Client: The target is a SnoaL-like domain-containing protein from Pseudomonadota: MTPQEMIQFVDDLYTATGAGDWDKAASMLTDDFAVHEADSLPMAGTYRGKNALQELFVKVMGMCDVASLDRIETTAGKDHAVTLLSFRFADPDLAPAELCEVFKFRDGKCCEIKPYYFDPSVFHAATRAKAAASAA

The starting nanobody is: QGQLVESGGGLVQPGGSLRLSCADAGSNLRYGMRAWYRQAPGKERELVARIMIGGLISYADFVKGRFTISRDNAKSTLYLQMNSLKPEDTAMYYCARWSVDGNRWQFYWGQGTRVTVSA

This is the structural model for those sequences.
């Protein structure tokens, strides 16, 4: 894939997952696809297979109250693309969760996503804010 | 983005029914999901039901088959049929849409319609 093709691919994948078009999203992934969430995060773990993105979406939306997701920029190199993102939460006192997602490609499909959060503690704070609101 | 306008709330006796509507006039959006949320006095806003663009529906556990979410895409309208209503269903009911504007996916909310279930 060229860098321009990778950028378009990433745009299409975010459109599919953001729209909940899980069949389209799954068609863009290899059979052995994985998303690796760091041990420092409340959703830590490896999510595997063509349904991994749906599983992760449901988990994240259930554990915190997301207000928005901004896609700032996607850059692409030889075999990887990187997208800059910002999650904002419903609680205005919470800082945004700033991150990069690194996409690895194989055979015209995405085989791996690895998110890197600047400050994982923001996501933990968001989880606690939702839990506290539910208990009140 | 369009405006979300709820209607159909009101006062109803326990065991009664209401049909909520949510018009999203002027919206020409690619949306990911549309949903109903509610907020009871002294509680936080909570999901009632959602429908994804592909038609997948999910309900909160407390619904227990009593409510049905549906949509009319030609009229850009979302519905919530509420049956077997209980006093604990008393809340402000909000229509929501998760959709994109430029590079931002976000929730859009209506102003709400009040449902009161009281003898």

Consultant: All structures and binding effects here are predictions, untested by experiment.

Client: Numbering each chain sequentially, what do R104K and Q106R do in the binder's CDR3?

Consultant: The mutant ranks far lower. Arg104 originally forms a salt bridge with target Asp70, and Gln106 rests on target Ser68. No reliable pose emerges afterward, so the cause is unclear.

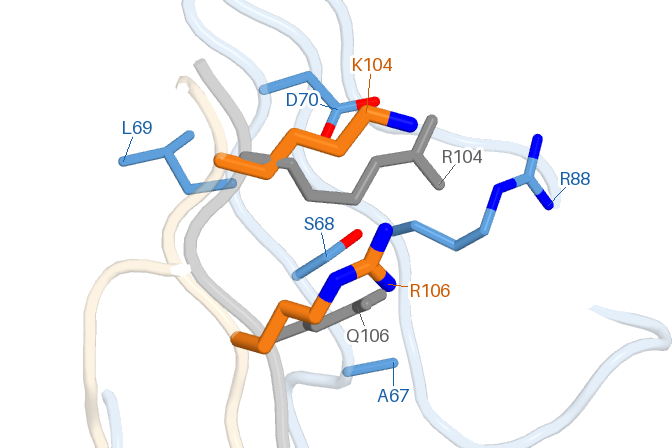
R104K and Q106R near target Ser68 and Asp70, with old side chains gray, new ones orange and target residues blue. In every panel, a dashed line is a polar contact in that particular model; the discussion ignores those that don't recur across predictions.

Client: What about W105P with F107Y?

Consultant: That is computed to be strongly unfavorable. Trp105 and Phe107 make backbone hydrogen bonds with target Leu69 and Ala67. Proline lacks a backbone NH and may break this pairing, though the mutant's placement is uncertain.

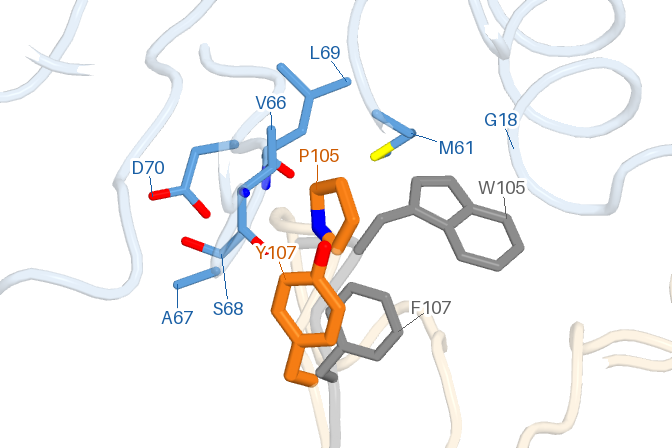
W105P and F107Y, overlaid on the earlier pose, near target Ala67 and Leu69.

Client: And N103Q with F107I?

Consultant: The rank is about level, so the start remains the working design. The pose shifts, but both backbone bonds survive, to target Arg71 and Ala67. Gln103 adds a hydrogen bond to Arg71 without evident benefit.

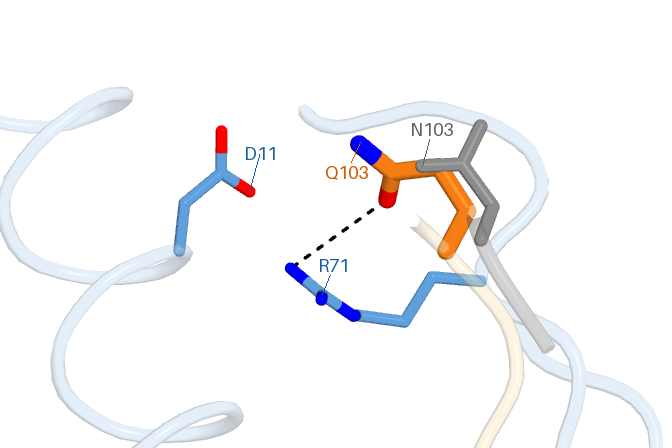
N103Q near target Asp11 and Arg71.

Client: How do R104Y and F107V fare?

Consultant: They rank far lower, with no dependable pose. Tyrosine cannot replace the salt bridge to target Asp70. Since the lysine mutant also drops, arginine's shape may matter alongside its charge, but neither swap appears alone.

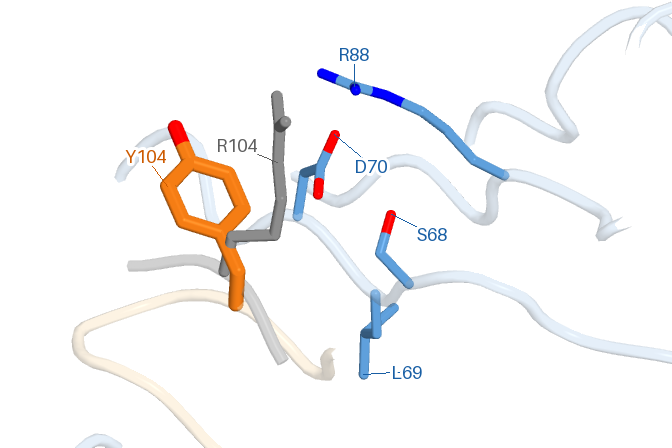
R104Y near target Asp70 and Arg88.

Client: What about G32P in CDR1 and M52F in CDR2?

Consultant: This pair ranks far higher and becomes the working design. Gly32 only grazes target Gly18, Ala19 and Gly20, whereas Pro32 sits against them and Phe57. Phe52 extends methionine's contact with target Phe57 to Val58 and Met61. Fuller coverage of this hydrophobic helix face probably helps, though the credit cannot be divided.

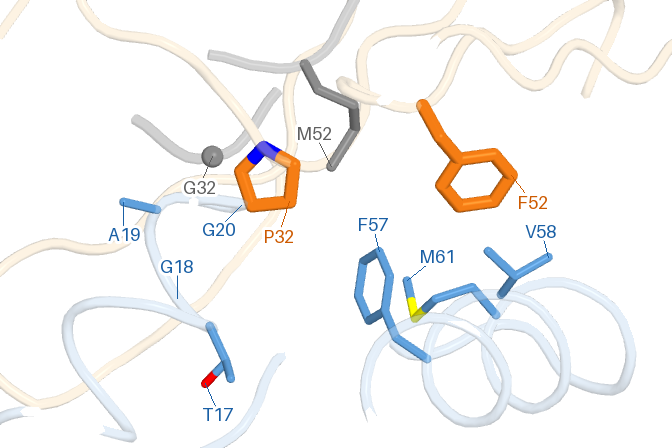
G32P and M52F near target Gly18, Ala19, Phe57 and Met61.

Client: And W98F with W105I, in CDR3?

Consultant: These are computed to be highly unfavorable. Trp98 spans target Phe57, Met61 and Val66 through Leu69, while Trp105 covers target Tyr14, Gly18 and Leu69. Smaller side chains may leave gaps, but there is no trustworthy pose to check.

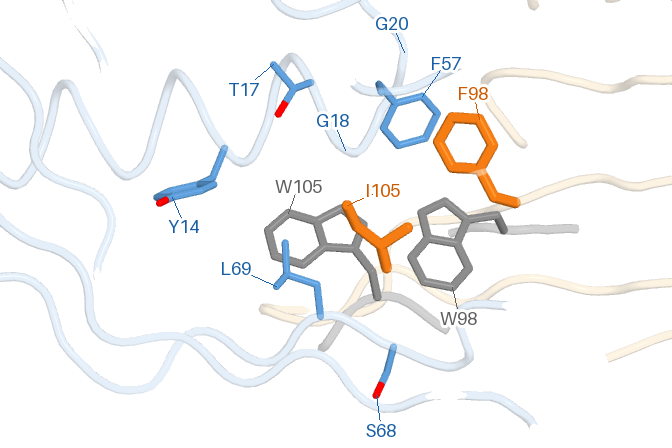
W98F and W105I near target Tyr14, Phe57 and Leu69.

Client: What happens with R30L, F52A and I53L?

Consultant: The mutant ranks much lower. Ala52 loses phenylalanine's helix contacts, and the shifted pose pulls Pro32 off target Gly18 through Gly20. Leu53 moves from target Gly20 to Ala19, and Leu30 finds no lasting partner. Losing the ring plausibly contributes.

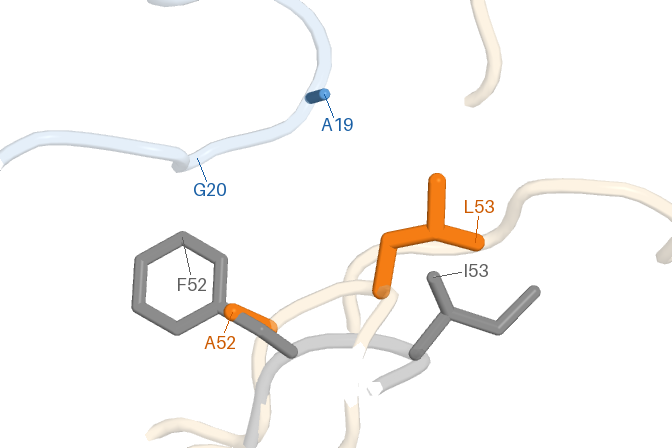
F52A and I53L near target Ala19 and Gly20, with the old binder overlaid on the new pose.

Client: How about F52M with L56I?

Consultant: That also ranks far lower. Met52 keeps target Val58 and Met61 but loses Phe57, and Ile56 only brushes Val58, where leucine sits firmly. Shape seems to matter beyond hydrophobicity.

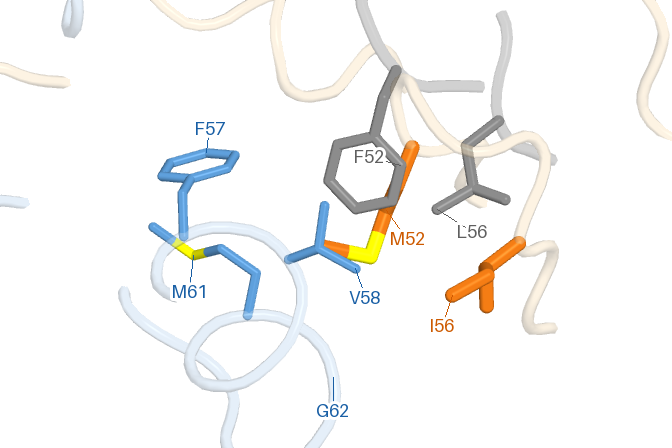
F52M and L56I near target Phe57, Val58 and Met61.

Client: What do R34M, W105Q and Q106R give?

Consultant: They are computed to be favorable, and all join the working design. Gln105 loses target Tyr14 but retains Gly18 and the backbone bond to Leu69. Arg106 meets target Ser68 as glutamine does, and position 34 has no stable contact either way. These contacts don't readily explain the gain.

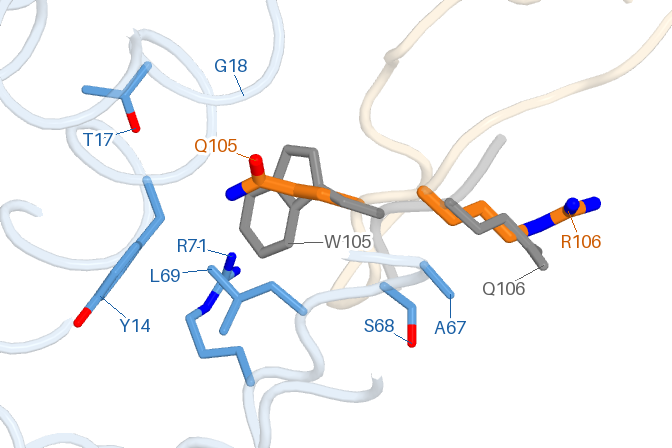
W105Q and Q106R near target Tyr14, Gly18, Ser68 and Leu69.

Client: And R30K, V100L and F107P?

Consultant: This mutant ranks far lower. It adopts a different pose: position 100, formerly on target Gly18 and Ala19, now reaches Phe57, Met61 and Val66, where the binder's Trp98 otherwise sits. Lys30 stays peripheral, and Pro107 loses phenylalanine's light contact. Leucine's bulk or proline's rigidity may rearrange CDR3.

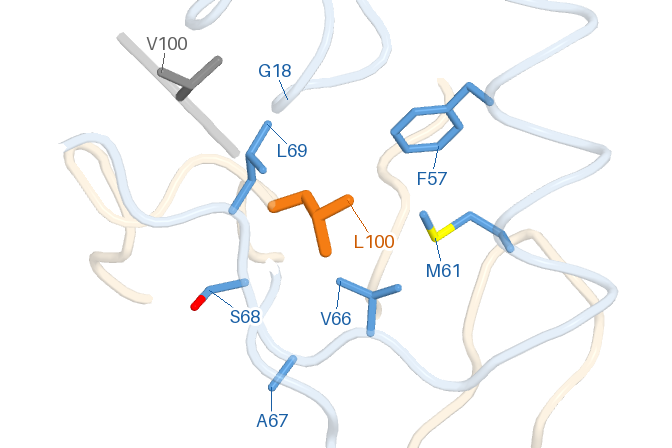
V100L near target Gly18, Phe57 and Met61, with the old binder overlaid on the new pose.

Client: What about P32N, R50K and W98L?

Consultant: The combination is computed to be very unfavorable, with no credible pose. It puts at risk the packing of Pro32 and Trp98 around target Phe57, plus Arg50's hydrogen bond to the backbone of target Met61. Any of these could matter.

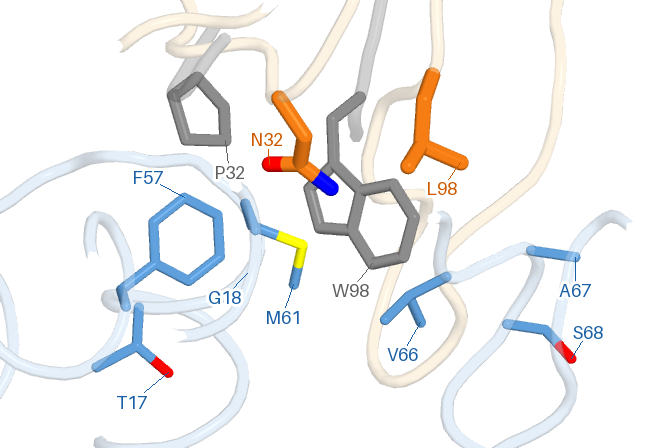
P32N and W98L near target Gly18, Phe57 and Met61.

Client: How does R30Y with F107N compare?

Consultant: It comes out roughly neutral and is not kept. Before and after, position 30 merely skims target Ala19, and position 107 target Ala67, which may explain the tolerance.

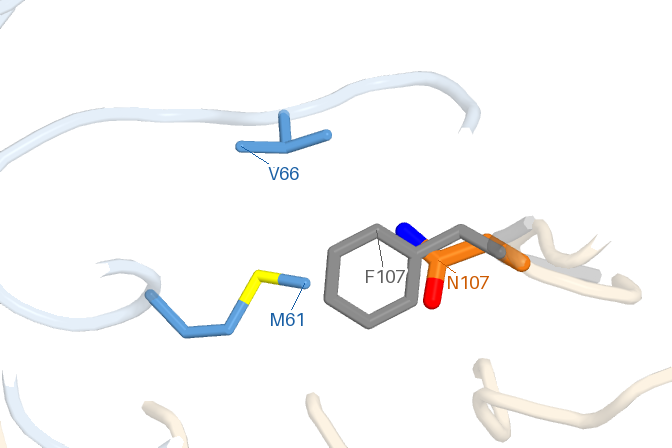
F107N near target Met61 and Val66.

Client: And P32A, I53A and V100A?

Consultant: The rank hardly moves, and the working design stays. Ala32 gives up proline's packing, Ala100 keeps target Gly18 but loses Ala19, and position 53 remains marginal. Proline thus looks dispensable here, hinting that Phe52 matters more in their earlier joint gain.

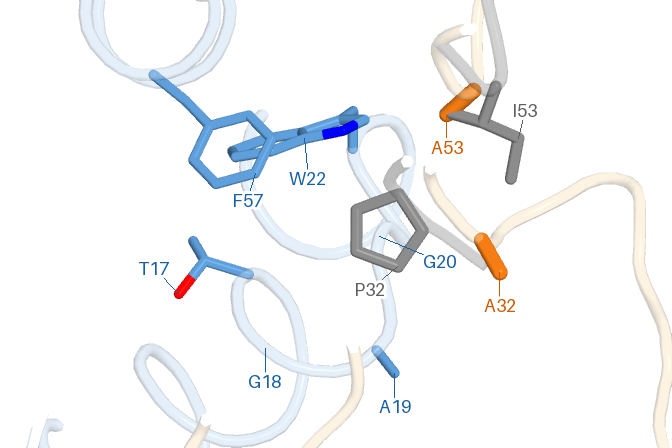
P32A and I53A near target Ala19, Gly20 and Trp22.

Client: What comes of R30H, F52S and R106F?

Consultant: They rank much lower. His30 still grazes target Ala19 and Phe106 still meets target Ser68, but small, polar Ser52 retains only a faint touch on target Val58. Uncovering the hydrophobic helix is the likeliest cause.

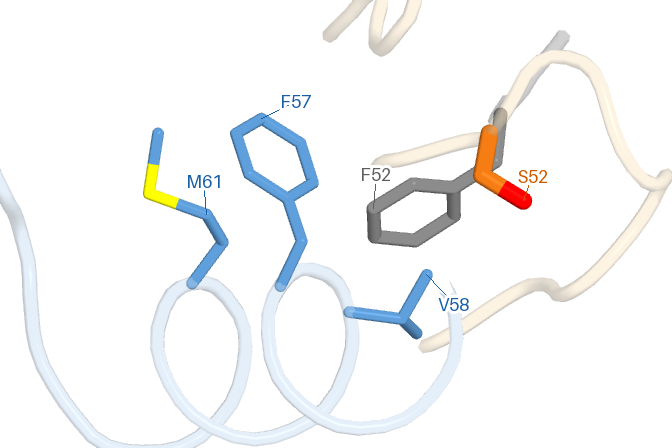
F52S near target Phe57, Val58 and Met61.

Client: What about R30P, P32I and I53V?

Consultant: That is computed to be unfavorable. Ile32 keeps target Gly20 and Phe57 but trades Gly18 and Ala19 for Trp22. Pro30 settles on target Ala19, Val53 stays marginal, and the binder's Met33 loses Phe57. Since alanine is tolerated at 32, crowding or an altered CDR1 shape seems likelier than missing proline contacts.

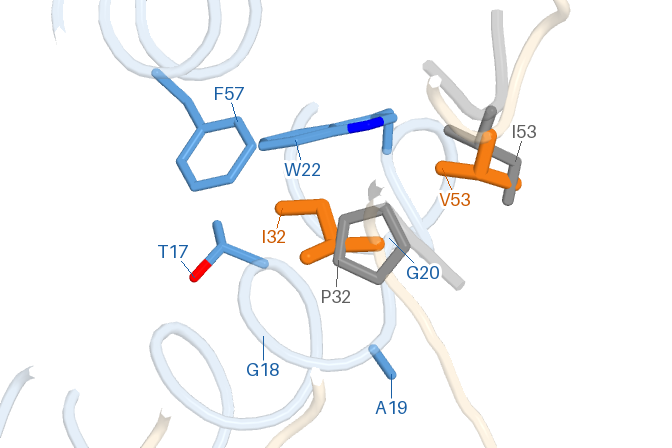
P32I and I53V near target Gly20, Trp22 and Phe57.

Client: And F52W with W98V?

Consultant: The pair ranks far lower and cannot be placed reliably. Phe52 and Trp98 both rest on target Phe57 and Met61. Tryptophan may overfill one site, or valine underfill the other.

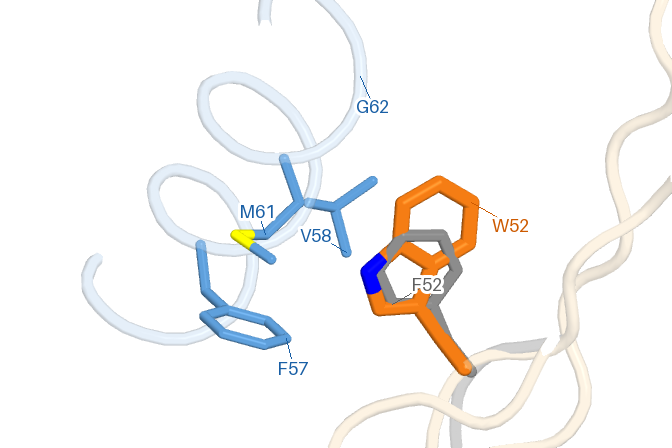
F52W, overlaid on the earlier pose, near target Phe57, Val58 and Met61.

Client: Which design ranks highest overall?

Consultant: The one carrying G32P, R34M, M52F, W105Q and Q106R. It ranks far above the start, with moderate confidence in its predicted interface: QGQLVESGGGLVQPGGSLRLSCADAGSNLRYPMMAWYRQAPGKERELVARIFIGGLISYADFVKGRFTISRDNAKSTLYLQMNSLKPEDTAMYYCARWSVDGNRQRFYWGQGTRVTVSA

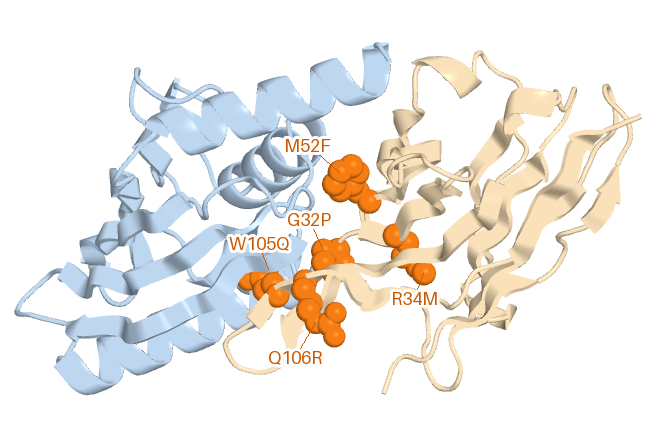
The final complex, with the target pale blue, the binder pale orange and side chains that differ from the start as orange spheres.

Client: What does this target want from a binder?

Consultant: The predictions favor aromatic cover for target Phe57, Val58 and Met61: phenylalanine at binder position 52 and tryptophan at 98, supported by Met33, Leu56 and Arg50's hydrogen bond. They also favor a CDR3 lying along the target strand, with backbone bonds from 103 and 105 to target Arg71 and Leu69, and Arg104 paired with target Asp70.

Binder positions 30, 53, 103, 105 and 107 allow some variety, while 32 suits proline or alanine, and 100 valine or alanine. The predictions argue against replacing Phe52, Trp98 or Arg104, enlarging 32 or 100, and placing proline at 105 or 107. Every mutant combines swaps, so these preferences for single positions remain inferences.